Student: The target is a thioredoxin from Eubacteriales, and the site mixes nonpolar side chains, exposed backbone and a few charges. How does a binder cover the greasy parts without leaving polar groups stranded?

Target: MRHELERLEQADYKEKLQGKAKPQMIFFTAEWSEPCRQMQGLVEELADAHYAQADFYQVDLDEQPLIAGDFNIAGVPALVICQEGKEEERIVGLRAYPDLEKVVVKYLIN

Starting binder: MSEEEKIYLKLKKIAEKIEEELKKNPKFRILYIEIFDEKDNVIAFYIIIINKETGKIKRIIVDKDGIKIN

Folding the sequences together gives this model.
Amino acid sequence: MRHELERLEQADYKEKLQGKAKPQMIFFTAEWSEPCRQMQGLVEELADAHYAQADFYQVDLDEQPLIAGDFNIAGVPALVICQEGKEEERIVGLRAYPDLEKVVVKYLIN
Amino acid sequence: MSEEEKIYLKLKKIAEKIEEELKKNPKFRILYIEIFDEKDNVIAFYIIIINKETGKIKRIIVDKDGIKIN
Repeated sequence: MRHELERLEQADYKEKLQGKAKPQMIFFTAEWSEPCRQMQGLVEELADAHYAQADFYQVDLDEQPLIAGDFNIAGVPALVICQEGKEEERIVGLRAYPDLEKVVVKYLIN
Repeated sequence: MSEEEKIYLKLKKIAEKIEEELKKNPKFRILYIEIFDEKDNVIAFYIIIINKETGKIKRIIVDKDGIKIN
């Protein structure tokens, strides 16, 4: 089963991120950008592999610019890793899958 | 300096000048976002303009092909 990334929306995203035992992987993207489209596929592959150990979301800058502002996004594509309501790390720029996974697995629950 | 660095600096100067002018109007919230490729080169600048009074959003993309406004 392919796990498409749930889209965060301004109205409720803070509630979705509160009180979660699983880490949250939040992918910031602009659909018109080819590097963002390439990384989206890689993040979807990560979600397929790790959906039981982390929650995966996306934020489109065109649809939800205020969320991007709340996270102080200054570069895309970007993957922001949150745990227990706090940002732990972010990856900015397109990365190969092994490099993305190497960072993400540090935060997966067991 | 490499050709990629020369292009980056030209585009950055253009994008920063646009952002600086837009910031003069306090009703605008400006997001200034770099678009990276796989080699960490910045290939475009994305400027999102949010009118705080109306909620309307405009977008400016600055890349080697020019300035695109939406």

Tutor: The starting design lays a sheet across the site, its first strand hydrogen bonding to the backbone of target A74 and V76. All structures and outcomes here are computed rather than measured, with effects judged at the interface. Each round is compared with the parent sequence, the best binder so far.

Student: Should F36N+Y46H go into the binder?

Tutor: No; it is predicted to undermine binding severely, and no reliable complex emerges. Binder F36 covers target G75, V92 and G93, while Y46 lies against target W32 and L61 and hydrogen bonds to D62. Smaller, more polar replacements probably cover these surfaces poorly.

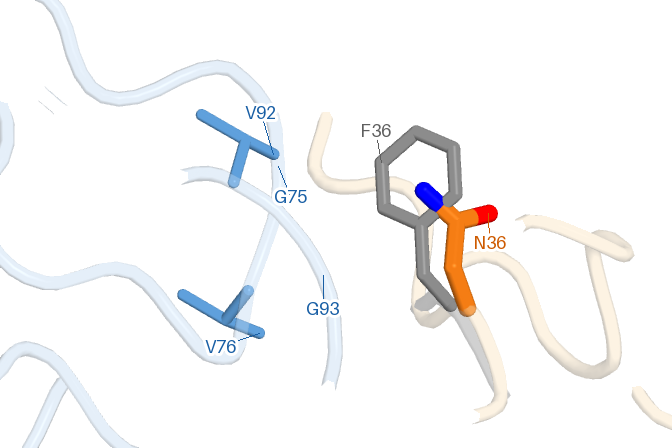
F36N on the parent's pose near target G75, V76, V92 and G93, with the old side chain gray, the new orange and the target blue. In every panel, a dashed line is a polar contact in that particular model; a bond that most other predictions lack is treated as absent in the text.

Student: Would you expect R29F to loosen the hold?

Tutor: No, it is predicted to tighten it. Both side chains rest on target L66, but a nonpolar ring presumably suits leucine better than a charged arginine does. Although binder I57 loses target P65, this becomes the parent sequence.

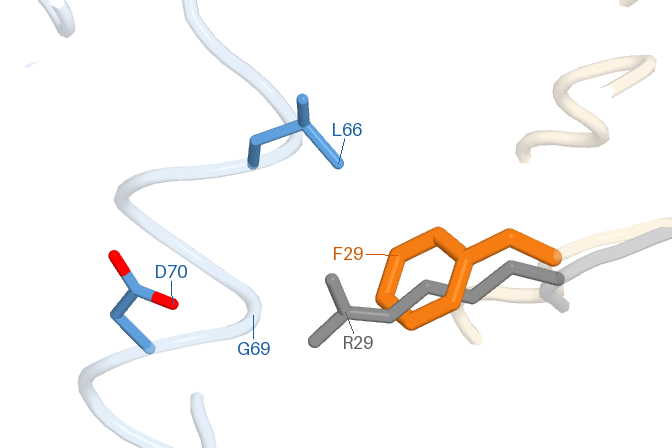
R29F beside target L66, G69 and D70.

Student: I'm tempted to drop F29Y+I35W+D40A. Would I miss a better binder?

Tutor: No, drop it; predicted binding declines sharply. Tyrosine keeps target L66, and tryptophan reaches beyond target W32 to A30, S33 and V76. However, binder Y46 loses target W32, and alanine removes the salt bridge to target R95. Either loss might outweigh the added contact.

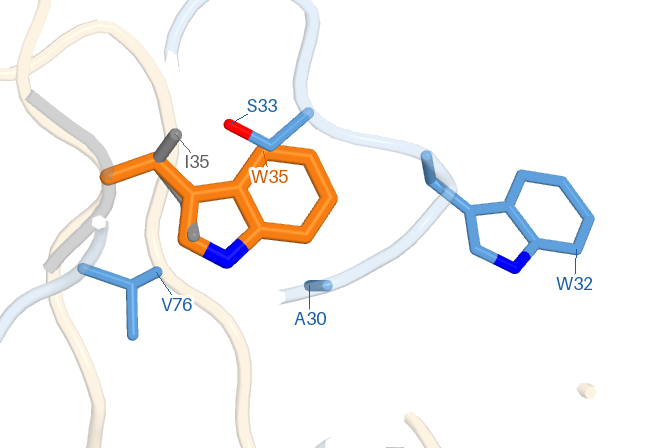
I35W among target A30, W32, S33 and V76.

Student: Is L31W+E34I+R59Q worth it?

Tutor: Probably not; binding is predicted to fall steeply. Tryptophan adds target G69 to P65, and isoleucine preserves the backbone pairing. But glutamine gives up the salt bridge to target D62, and binder F29, I35 and F36 lose target L66, W32 and G93 respectively. The culprit isn't isolated.

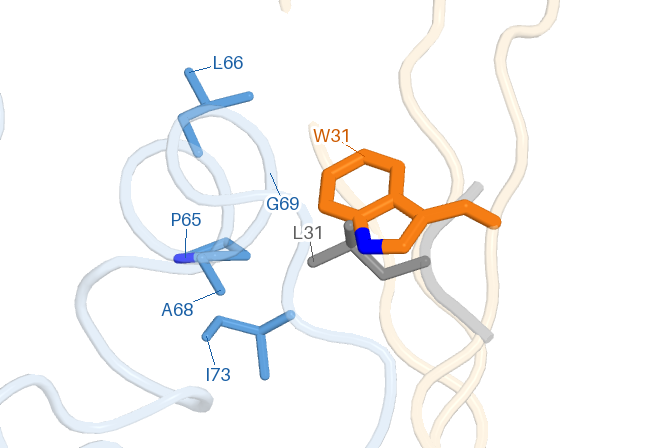
L31W near target P65, L66, A68 and G69.

Student: Does I33T+E34L+Y46L bind more tightly than the parent sequence?

Tutor: No, far less tightly by prediction, with no trustworthy placement. Binder I33 ordinarily nestles against target L61, A74, G75 and V76. Threonine offers less nonpolar surface there, and leucine at 46 cannot hydrogen bond to target D62; both may contribute.

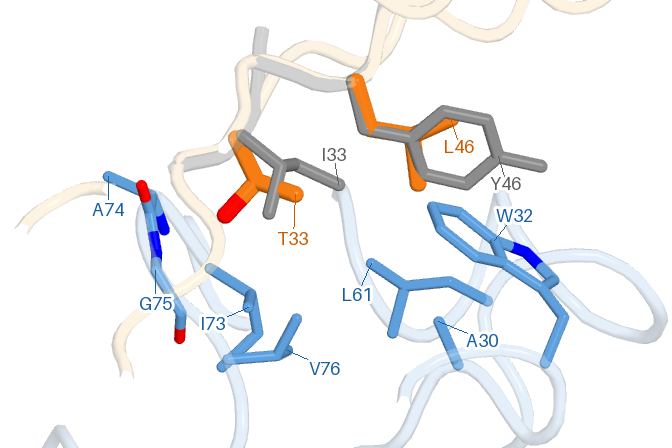
I33T+Y46L near target W32, L61, A74 and V76.

Student: How does I33E look for binding?

Tutor: Poor; predicted binding deteriorates drastically, leaving no dependable complex. This substitution alone is enough. The likely reason is that a carboxylate sheds water against target L61 and V76 without finding a compensating charge.

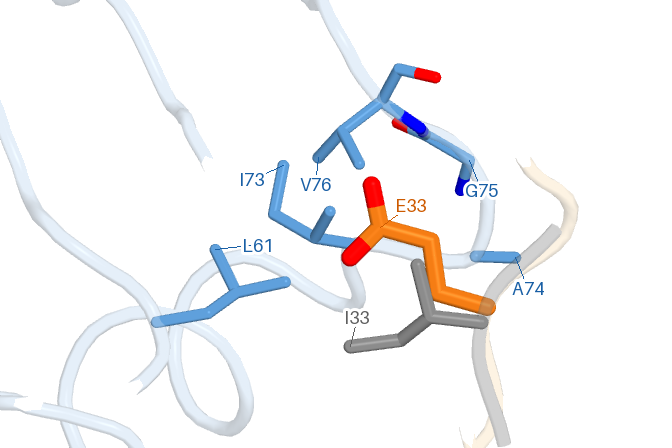
I33E on the parent's pose near target L61, A74, G75 and V76.

Student: Should Y32F+E38D+Y46D go in?

Tutor: No; it seems to undermine predicted binding badly. Binder position 32 only grazes the target either way, and D38 keeps target L94. Aspartate at 46 still meets target W32, but loses L61 and trades the hydrogen bond to D62 for a nearby like charge. Repulsion is a plausible cause.

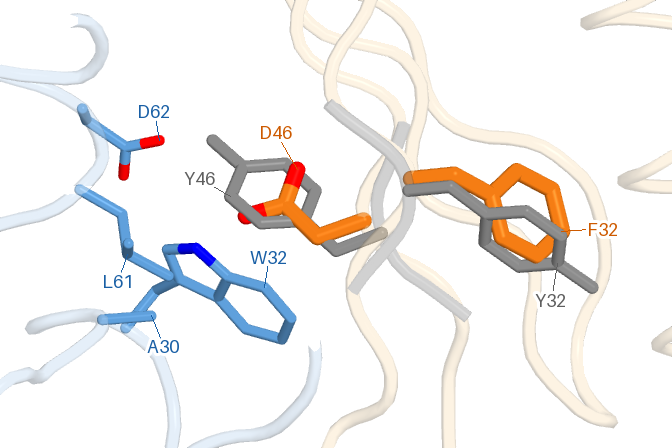
Y46D+Y32F with target A30, W32, L61 and D62.

Student: Would E16D+F36L loosen the hold?

Tutor: No, the modelled hold tightens, making this the parent sequence. Leucine keeps target V92, G93 and the backbone bond to V76, while giving up G75. Binder position 16, in the helix, has no lasting target contact. The contacts don't explain the gain, and neither substitution can claim it alone.

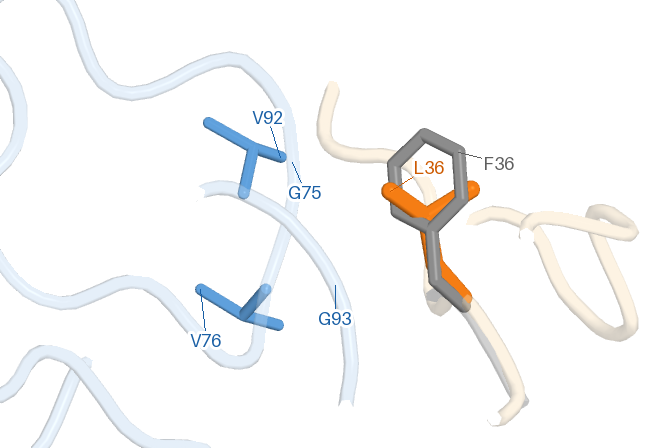
F36L beside target G75, V76, V92 and G93.

Student: Would dropping L31I+I35L+I48L mean missing a better binder?

Tutor: No, drop it; computed binding declines greatly. I31 keeps target P65, and L35 adds S33 and V76 to W32, but L48 only brushes target L61 and P65, where isoleucine sat snugly. Binder Y46 and R59 also lose some contact with target D62. Branching apparently matters even between isomers.

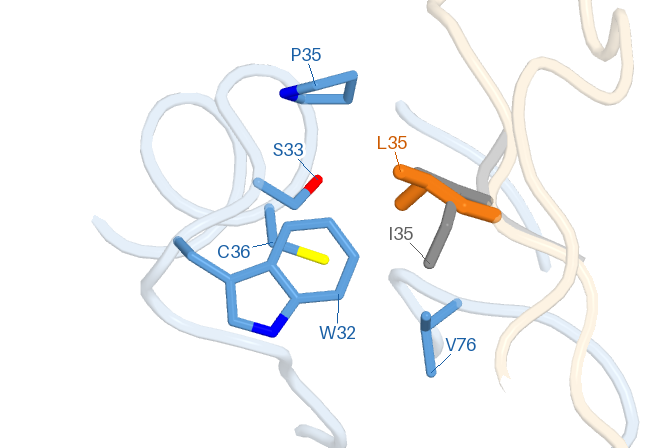
I35L near target W32, S33, P35 and V76.

Student: I'm thinking about I33L+Y46R+R59M. Worth it?

Tutor: Probably not; a large fall in binding is predicted. The salt bridge to target D62 moves from binder position 59 to 46, which loses target L61. Leucine at 33 gains target I73 but leaves G75 and V76. Relocating the charge seems unable to make up for the altered packing.

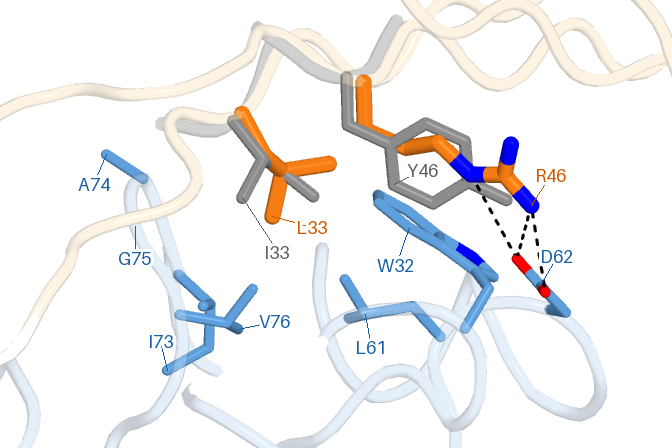
I33L+Y46R near target W32, L61, D62 and V76.

Student: Does D37E+R59E bind more tightly than the parent sequence?

Tutor: No, it is modelled as far weaker, without a credible bound arrangement. Binder D37 only skims target P35 and L94, whereas R59 pairs with target D62. Putting an acid opposite that acid is the likelier problem.

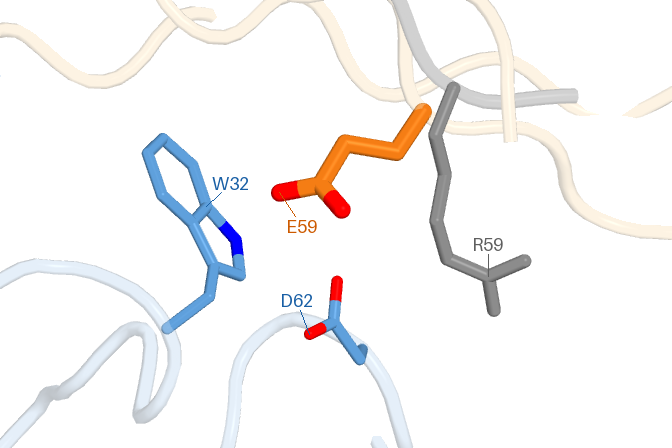
R59E on the parent's pose near target W32 and D62.

Student: How does L36F+E38F+D40Q look?

Tutor: Unremarkable, with predicted binding about the same. F36 regains target G75, and F38 lies along target L94 and R95. Q40 replaces the salt bridge with hydrogen bonds to target R95 and the V92 backbone. Gains and losses may cancel, and the parent sequence stays.

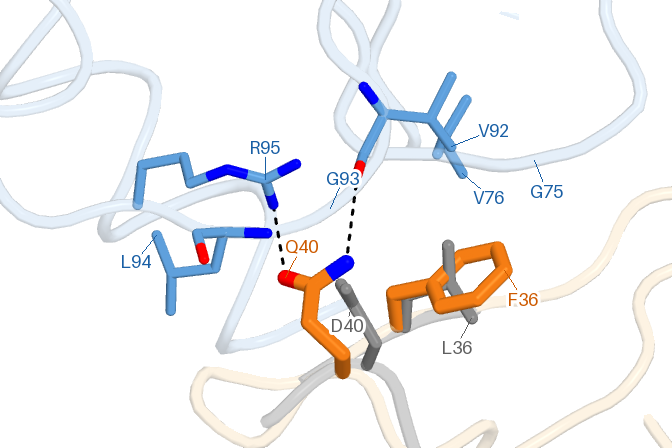
L36F+D40Q near target G75, V92, G93 and R95.

Student: Should I35A+D37S+R59N go in?

Tutor: No; it is predicted to undermine binding heavily, with no convincing complex. Alanine offers target W32 much less surface than isoleucine, and asparagine lacks arginine's reach and charge for target D62. Either could matter more than the glancing contact at binder position 37.

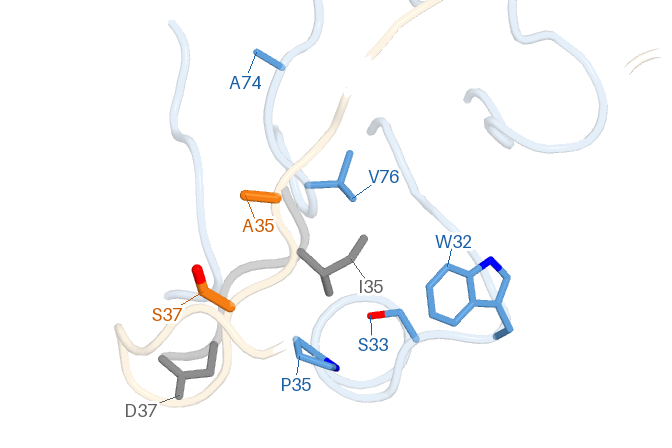
I35A+D37S on the parent's pose near target W32, S33 and P35.

Student: Would you expect I35R+I50T to loosen the hold?

Tutor: Yes, it loosens in the prediction. Arginine keeps target W32 and hydrogen bonds to its backbone, but threonine loses target L66 and scarcely reaches P65. Binder I33 also leaves target G75 and V76, and E34 loses its backbone bond to V76, suggesting a disturbed strand pairing.

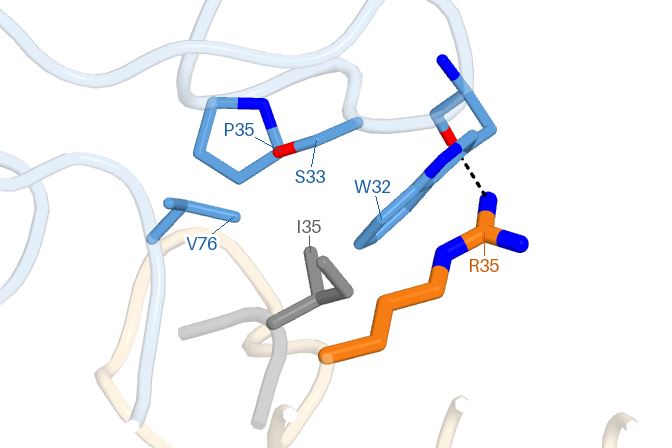
I35R beside target W32, S33, P35 and V76.

Student: If I drop E34H, do I miss a better binder?

Tutor: No, it is expected to bind about the same, so the parent sequence stays. Histidine makes the same backbone bonds to target A74 and V76 as glutamate. This position apparently works through its main chain.

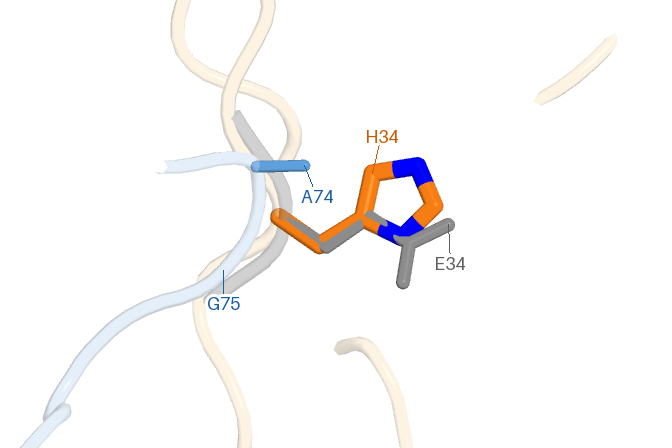
E34H beside target A74 and G75.

Student: Is L31F+L36I worth it?

Tutor: Probably not; predicted binding falls a long way. Phenylalanine extends from target P65 to L66 and G69, while isoleucine keeps target G93 and the V76 backbone bond but loses V92. That lost packing, or crowding by the ring, could be responsible.

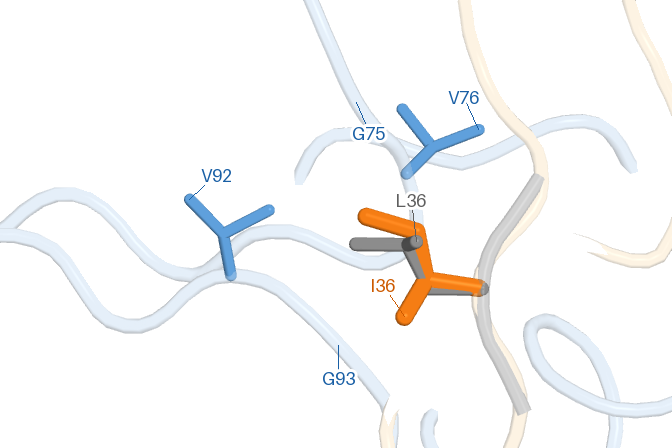
L36I near target G75, V76, V92 and G93.

Student: Does L22A+E38D+K52E bind more tightly than the parent sequence?

Tutor: Yes, more tightly by prediction, and it becomes the parent sequence. Binder positions 22 and 52 make no persistent target contact, and D38 rests on target L94 as glutamate did. Binder I33 gains target I73, but so do some weaker variants, so the contacts leave the improvement unexplained.

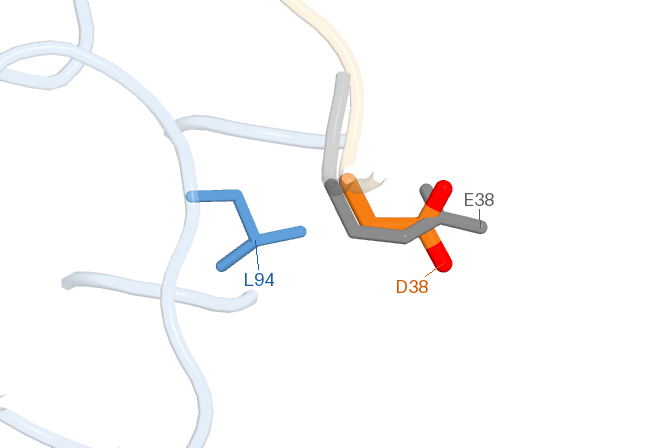
E38D beside target L94.

Student: How does F29M+I33E+D38H look?

Tutor: Poor; modelled binding collapses, and no reliable complex forms. The ring on target P65 and L66 is replaced, as is the acid on target L94. But I33E was highly damaging alone, so its charge against the nonpolar patch probably suffices.

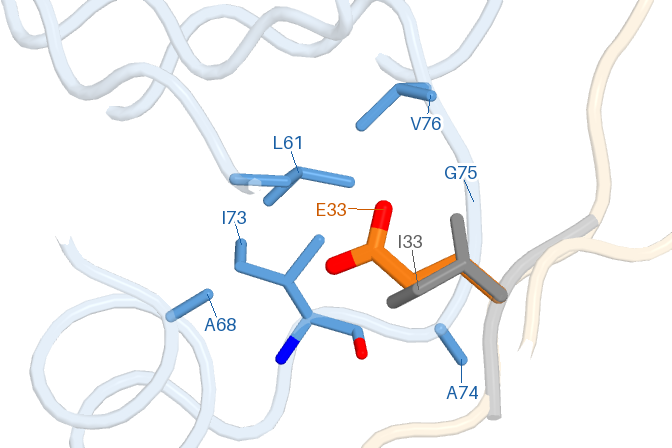
I33E on the parent's pose near target L61, I73, A74 and V76.

Student: Should I33T+Y46A go in?

Tutor: No; it is predicted to undermine binding greatly. Threonine keeps most of isoleucine's neighbors but loses target I73. Alanine still touches target W32 but loses both packing and the hydrogen bond with D62. Smaller side chains may touch these surfaces without covering them well.

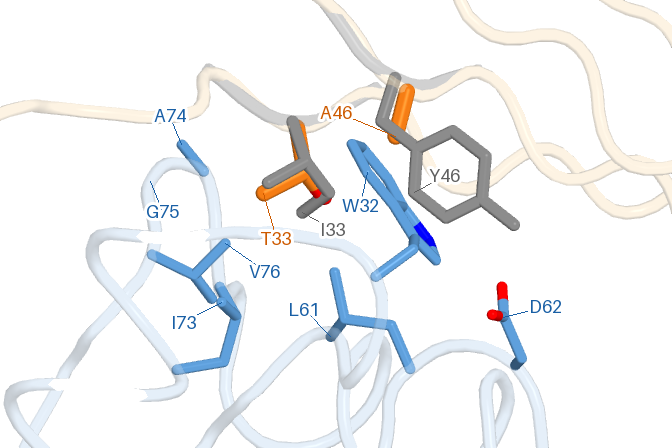
I33T+Y46A near target W32, L61, D62 and I73.

Student: Which design is best overall?

Tutor: The one carrying R29F, E16D+F36L and L22A+E38D+K52E. It is predicted to bind far better than the start, with a confidently modelled interface.

Final binder: MSEEEKIYLKLKKIADKIEEEAKKNPKFFILYIEILDDKDNVIAFYIIIINEETGKIKRIIVDKDGIKIN

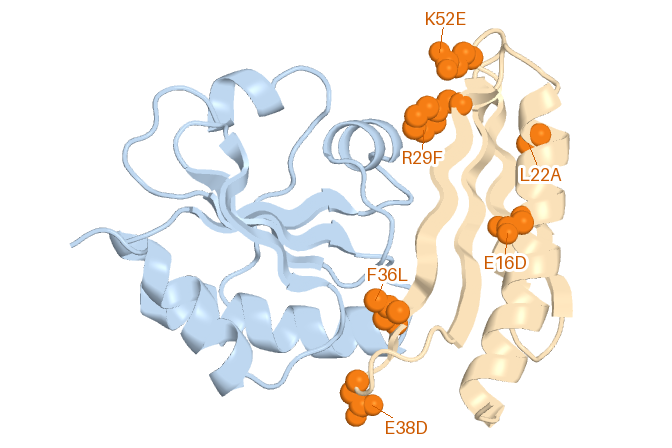
The final complex, target pale blue and binder pale orange, with side chains that differ from the start as orange spheres.

Student: So what does this target want?

Tutor: The predictions favor a strand whose backbone at binder positions 34 and 36 pairs with target A74 and V76, with some side-chain freedom at 34. Around it they favor nonpolar packing: isoleucine at 33 on the target L61 and V76 patch, phenylalanine at 29 on target L66, and leucine or phenylalanine at 36 on target V92 and G93.

With less certainty, since these changed only in combinations, they favor binder L31, I48 and I50 around target P65, and I35 against target W32. Likewise, they favor binder Y46 bridging target W32 and D62, R59 pairing with that aspartate, and an acid or hydrogen-bonding partner at 40 for target R95.

They disfavor an acid at binder position 33 most clearly, and probably also acids facing target D62, smaller side chains at 33 or 46, and bulky rings at 31 or 35.